# Designing an antibody Fv against the Marinagarivorans algicola capsid cement protein

The starting design was an antibody Fv with both chains resting on a patch of strands and loops in the capsid cement protein of Marinagarivorans algicola. All structures and binding effects described here came from computational prediction, not laboratory measurement.

Target, possibly a single domain: MKNFKSEGNNLDLTAPAGGVKSGALYILNGLAVVAKANAAAGKAFVGMRVGIFQLPKANAVAADQGAVAYWDASKNQAVAKAEGNQKIGVFPYGAQGGNNSADVLLTGQLVE

Starting design: VH: EVQLVESGGGLVQPGGSLRLSCAASGFTLSDILMHWVRQAPGKGLEWVGAILPSVGYTNYADSVKGRFTISADTSKNTAYLQMNSLRAEDTAVYYCARDDDSTGYGGFAYWGQGTLVTVSS VL: DIQMTQSPSSLSASVGDRVTITCRASQVVNYFLAWYQQKPGKAPKLLIYAADNLESGVPSRFSGSGSGTDFTLTISSLQPEDFATYYCQQWLSSVETFGQGTKVEIK

Numbering is sequential along each chain. H: and L: mark the binder's heavy and light chains, and unprefixed residues belong to the target.

The heavy chain lay mainly on loops, with H:Leu33, H:Leu52, H:Val55 and H:Tyr57 covering Asn59, Ala60 and Gly98. The light chain met the strands, placing L:Tyr31 on Gly23 and Ala24, L:Phe32 on Pro56 and L:Leu92 on Gln54. H:Tyr105, L:Tyr31 and CDR-L2 surrounded Lys21, which formed a salt bridge with L:Asp52.

## 1. H:L29I and H:Y105P

In a word, the prediction for H:L29I with H:Y105P was better, and this variant became the current lead. In CDR-H3, H:Tyr105 had rested on Lys21, whereas proline lay against Pro56. H:Leu52 also reached Gly97. Proline may have stiffened the loop while offering a compact nonpolar surface. Position H:29 had no steady contact either way, though its contribution was not isolated.

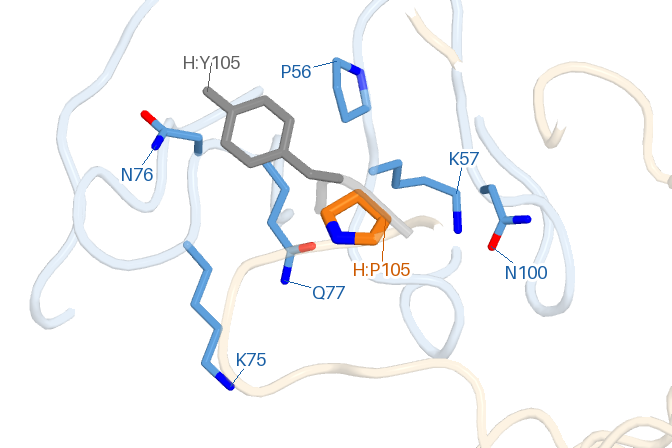
H:Y105P near Pro56, Gln77 and Asn100, with the old side chain overlaid in gray, the new one in orange and target residues in blue. The close-ups each come from a single predicted structure, whose polar contacts are dashed; some don't hold up in repeat predictions, and the text doesn't count them.

## 2. H:S102K and L:F32Y

Under H:S102K and L:F32Y, the predicted interface became far weaker. L:Phe32 in CDR-L1 had covered Gln54, Leu55, Pro56 and Ser101. Tyrosine kept only Pro56, and L:Tyr31 lost Gly23, suggesting little room for the added hydroxyl. H:Lys102 merely grazed Lys75, as serine had, but brought like charges together.

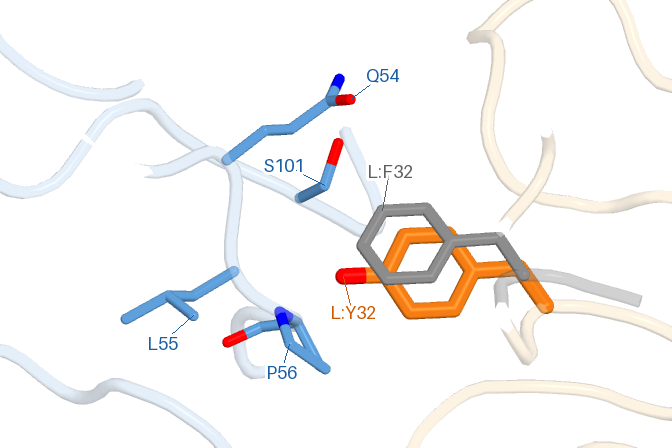
L:F32Y beside Gln54, Leu55, Pro56 and Ser101.

## 3. H:L33Y and L:Y31L

With H:L33Y and L:Y31L, predicted recognition deteriorated sharply. The variant could not be placed reliably, so its contacts were unknown. Leucine may have been too small to replace the L:Tyr31 ring across Lys21, Gly23, Ala24 and Pro56, or tyrosine too bulky where H:Leu33 met Asn59.

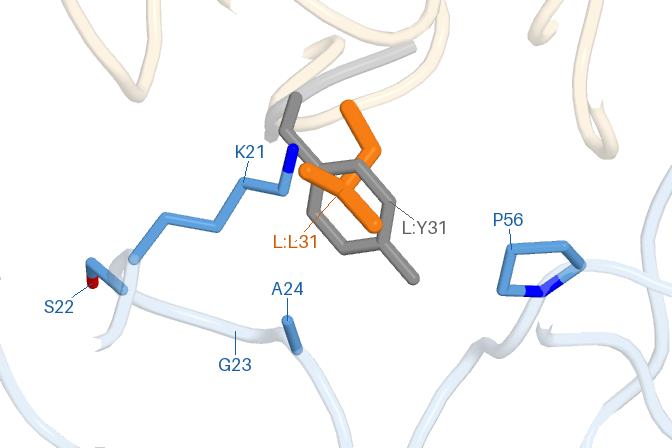
L:Y31L laid onto the earlier pose, near Lys21, Gly23, Ala24 and Pro56.

## 4. H:D99E and H:T103V

The computed verdict on H:D99E with H:T103V was better, and both CDR-H3 replacements were carried forward. The longer glutamate still only brushed Asn59 and Asn100, while valine came just within reach of Ser74 and Lys75. L:Trp91 stopped packing against Asn100. These contacts did not explain the gain.

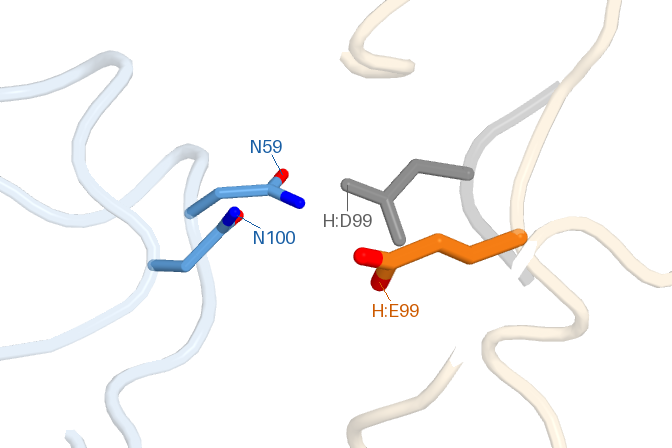
H:D99E near Asn59 and Asn100.

## 5. L:N53D

Under L:N53D, the modelled interface grew stronger, and the variant became the current lead. The hydrogen bond from L:Asn53 to Lys21 turned into a salt bridge. Aspartate is about the same size as asparagine, so it probably added charge attraction without disturbing the fit of CDR-L2.

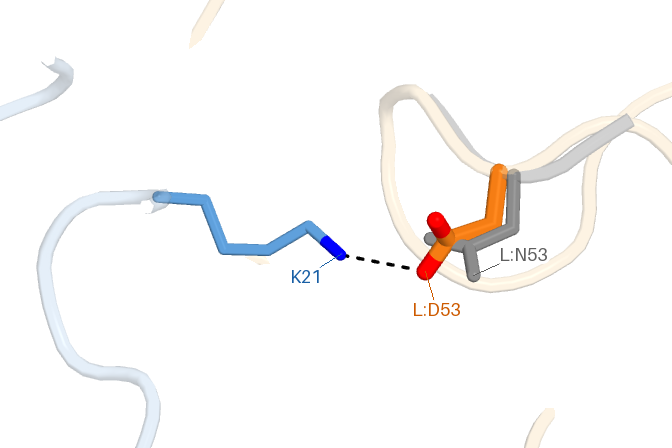
L:N53D beside Lys21.

## 6. H:L52E, H:D101N, H:S102D and L:S94D

Making H:L52E, H:D101N, H:S102D and L:S94D greatly impaired predicted recognition. Contacts changed little: H:Glu52 stayed on Ala60, H:Asn101 kept the backbone hydrogen bond to Lys75, and the new aspartates only skimmed target loops. Pressing a carboxylate against nonpolar Ala60 may have been costly, but no single cause was evident.

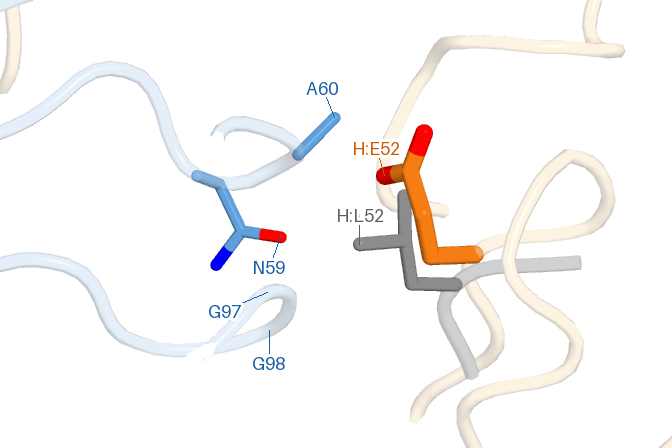
H:L52E near Asn59, Ala60, Gly97 and Gly98.

## 7. H:D101E, L:Y31S, L:F32M and L:S94N

Taken together, H:D101E, L:Y31S, L:F32M and L:S94N were predicted to be worse. Serine gave up the broad tyrosine contact and hardly reached Lys21. Methionine held Pro56 and gained Asn100, but left Gln54, Leu55 and Ser101. H:Pro105 also left Pro56, while the other two replacements preserved their contacts. The lost packing probably outweighed gains that included a hydrogen bond from H:Glu99 to Asn59.

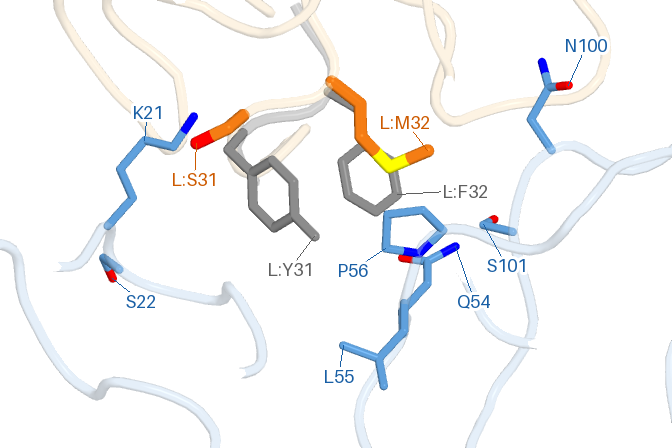
L:F32M and L:Y31S near Lys21, Gln54, Leu55 and Pro56.

## 8. H:D31N, H:D101Y, H:G104S and L:D52H

Under H:D31N, H:D101Y, H:G104S and L:D52H, the computed interface was much weaker, with no dependable binding position. Histidine removed the charge that L:Asp52 had offered Lys21, while tyrosine and serine added bulk near Lys75. Either could have mattered. H:Asp31 had made only marginal contact with Ala60.

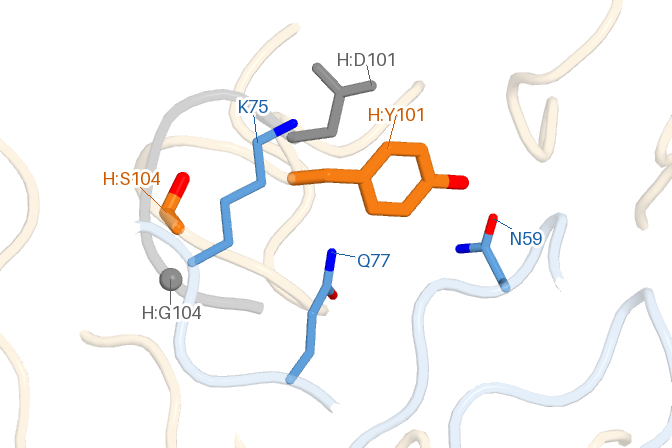
H:D101Y and H:G104S laid onto the earlier pose, near Asn59, Lys75 and Gln77.

## 9. L:N30S and L:L92G

With L:N30S and L:L92G, predicted recognition continued about unaltered, and the current lead stayed. Serine lost the hydrogen bond from L:Asn30 to Gln54, but glycine replaced leucine's packing with a backbone hydrogen bond to that same residue. H:Pro105 and L:Trp91 also settled onto Asn100. Gains and losses apparently balanced.

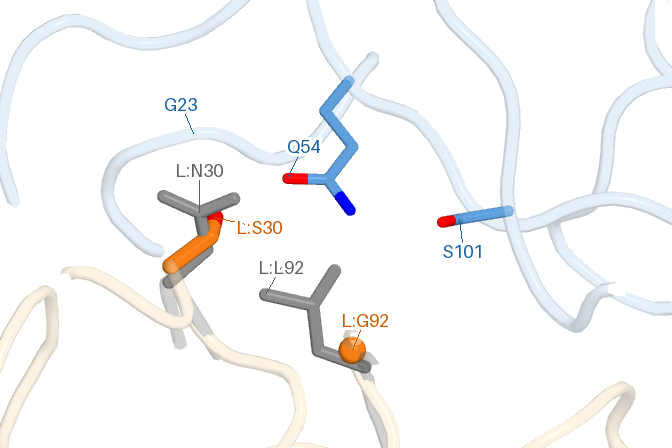
L:L92G and L:N30S near Gly23, Gln54 and Ser101.

## 10. H:T58I, H:F108L, L:D53G and L:W91Y

The prediction for H:T58I, H:F108L, L:D53G and L:W91Y came down to one word, better, and all four entered the current lead. In CDR-L3, the smaller L:Tyr91 kept the backbone hydrogen bond to Asn100 and shifted its packing there from Pro56. H:Pro105 also met Asn100, H:Tyr57 reached Gly97, and H:Glu99 hydrogen-bonded to Asn59.

Neither heavy-chain replacement made steady contact, and glycine abandoned the L:Asp53 salt bridge to Lys21. A closer fit around the loops may have repaid that loss, although no replacement could be credited alone.

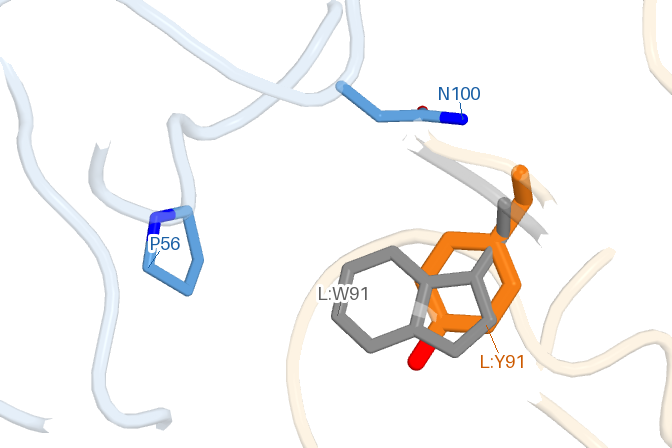
L:W91Y beside Pro56 and Asn100.

## 11. H:V55E, H:Y57W, H:G104P and L:N30E

Under H:V55E, H:Y57W, H:G104P and L:N30E, the predicted interface weakened greatly, and no credible arrangement emerged. H:Val55 and H:Tyr57 had covered the Gly97–Gly98 loop, which offers no side chains to pair with a charge and may not have accommodated a larger ring. Proline could also have distorted CDR-H3, and glutamate changed the hydrogen-bond partner of Gln54.

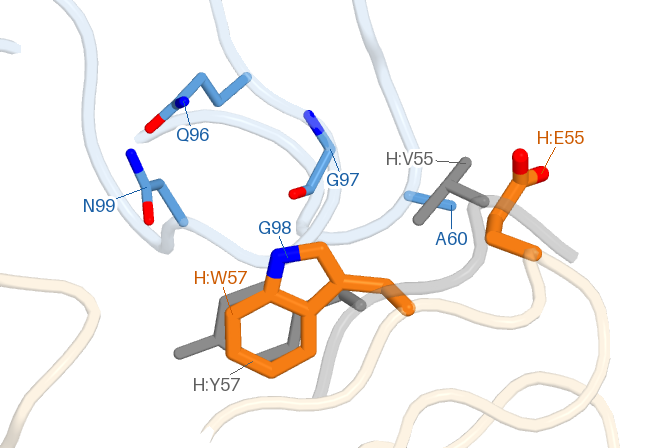
H:Y57W and H:V55E laid onto the earlier pose, near Ala60, Gly97 and Gly98.

## 12. H:V55G and H:G104A

Once H:V55G and H:G104A were made, modelled recognition fell steeply. Alanine gained packing on Gln77 and a backbone-to-backbone hydrogen bond with Lys75, but glycine lost valine's contact with Gly97. H:Leu52 shifted onto Gly97 and Gly98. Both it and H:Glu99 let go of Asn59, and H:Pro105 left Asn100. The new contacts seemed to come at the expense of the wider fit.

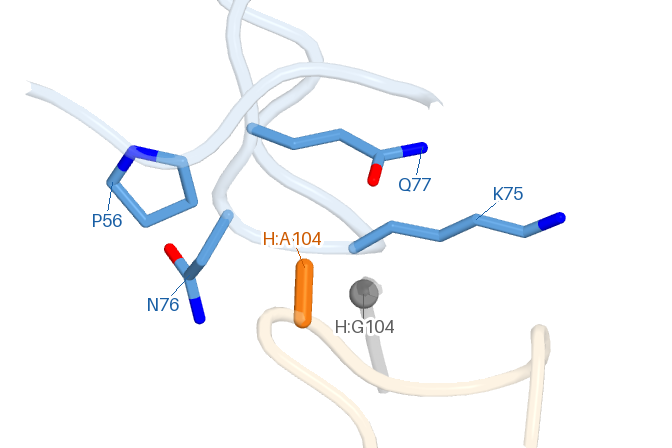
H:G104A near Pro56, Lys75 and Gln77.

## 13. H:L33I and L:L92F

In short, H:L33I with L:L92F was predicted to be far worse, leaving the binder's placement uncertain. The leucines had lain against Asn59 and Gln54, respectively. Isoleucine branches closer to the backbone and phenylalanine is larger, so either might have fitted poorly despite remaining hydrophobic.

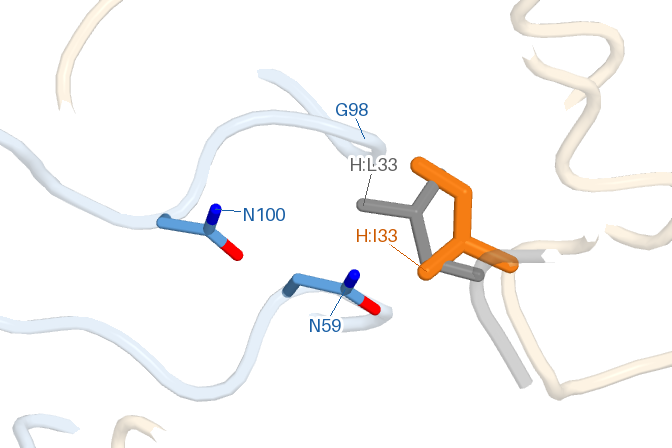
H:L33I laid onto the earlier pose, near Asn59, Gly98 and Asn100.

## 14. H:D101R and H:P105V

Under H:D101R and H:P105V, the modelled interface became much weaker. Arginine traded the backbone hydrogen bond to Lys75 for packing on Asn59 and a hydrogen bond to Asn100. Valine kept Pro56 but lost proline's contacts with Gln77 and Asn100. Reversing a charge near lysine and releasing the proline's constraint may both have unsettled CDR-H3.

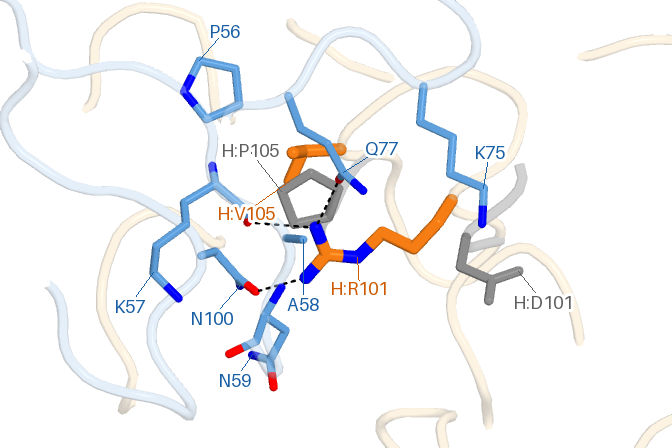
H:P105V and H:D101R near Pro56, Asn59, Lys75, Gln77 and Asn100.

## 15. L:Y31G and L:F32L

With L:Y31G and L:F32L, predicted recognition deteriorated. Glycine retained none of the tyrosine's contacts, and leucine held Pro56 but exchanged Leu55 and Ser101 for Asn100. Hydrogen bonds from L:Ala50 to Lys21 and from L:Glu96 to Asn100 also disappeared, suggesting that the two rings had helped seat the light chain.

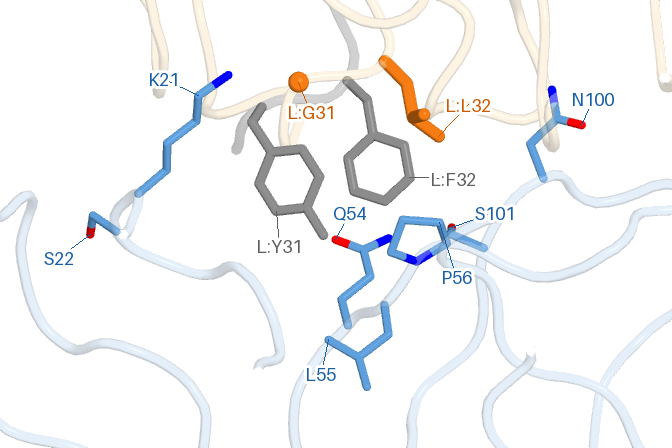
L:F32L and L:Y31G near Lys21, Leu55, Pro56, Asn100 and Ser101.

## 16. L:N30L

Summed up in a word, L:N30L was predicted to be neutral, and it was not retained. Leucine packed against Gln54 where asparagine had formed a hydrogen bond, and the two interactions appeared roughly interchangeable.

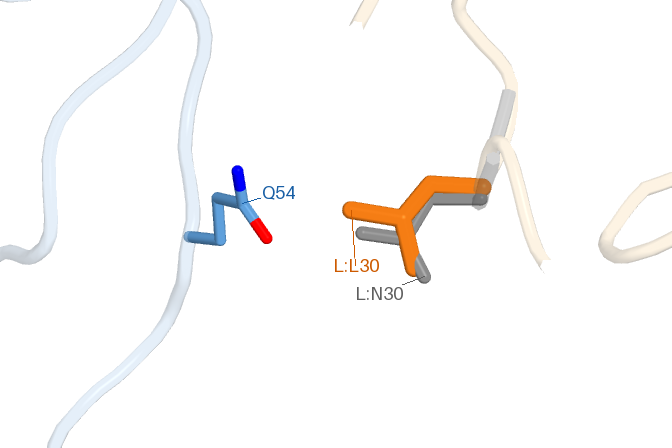
L:N30L beside Gln54.

## The final design

Variant 10 was the best overall, with a confidently modelled interface and far better predicted binding than the start. It carried H:L29I, H:T58I, H:D99E, H:T103V, H:Y105P, H:F108L, L:N53G (by way of aspartate) and L:W91Y.

Final design: VH: EVQLVESGGGLVQPGGSLRLSCAASGFTISDILMHWVRQAPGKGLEWVGAILPSVGYINYADSVKGRFTISADTSKNTAYLQMNSLRAEDTAVYYCAREDDSVGPGGLAYWGQGTLVTVSS VL: DIQMTQSPSSLSASVGDRVTITCRASQVVNYFLAWYQQKPGKAPKLLIYAADGLESGVPSRFSGSGSGTDFTLTISSLQPEDFATYYCQQYLSSVETFGQGTKVEIK

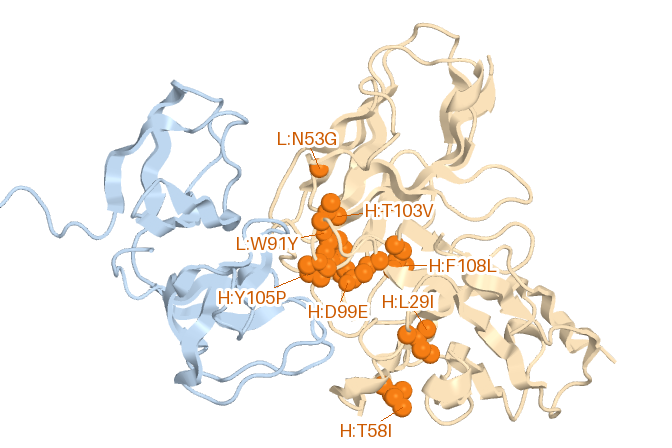
The final complex, with the target in pale blue, the binder in pale orange and side chains that differ from the start as orange spheres.

## What this target wants from a binder

On the strands, the predictions favored aromatic cover: L:Tyr31 spanning Lys21, Gly23, Ala24 and Pro56, and L:Phe32 over Leu55, Pro56 and Ser101. They also favored negative charge beside Lys21. L:Asp52 supplied it throughout the successive leads, while aspartate at L:53 helped but was not indispensable.

On the loops, the preferred designs placed uncharged side chains at H:Leu33, H:Leu52, H:Val55 and H:Tyr57 against Asn59, Ala60, Gly97 and Gly98. Compact H:Pro105 bridged Pro56, Gln77 and Asn100. Hydrogen bonds ran from H:Glu99 to Asn59, from the H:Asp101 backbone to Lys75, and from L:Glu96 and the L:Tyr91 backbone to Asn100. Gln54 was more forgiving, accepting packing or hydrogen bonding from L:30 and L:92.

The predictions argued against replacing the CDR-L1 rings, putting acids on the CDR-H2 contact face, adding positive charge near Lys75, substituting H:Gly104 or reshaping H:Leu33. Those replacements all came in combinations, so each warning is tentative.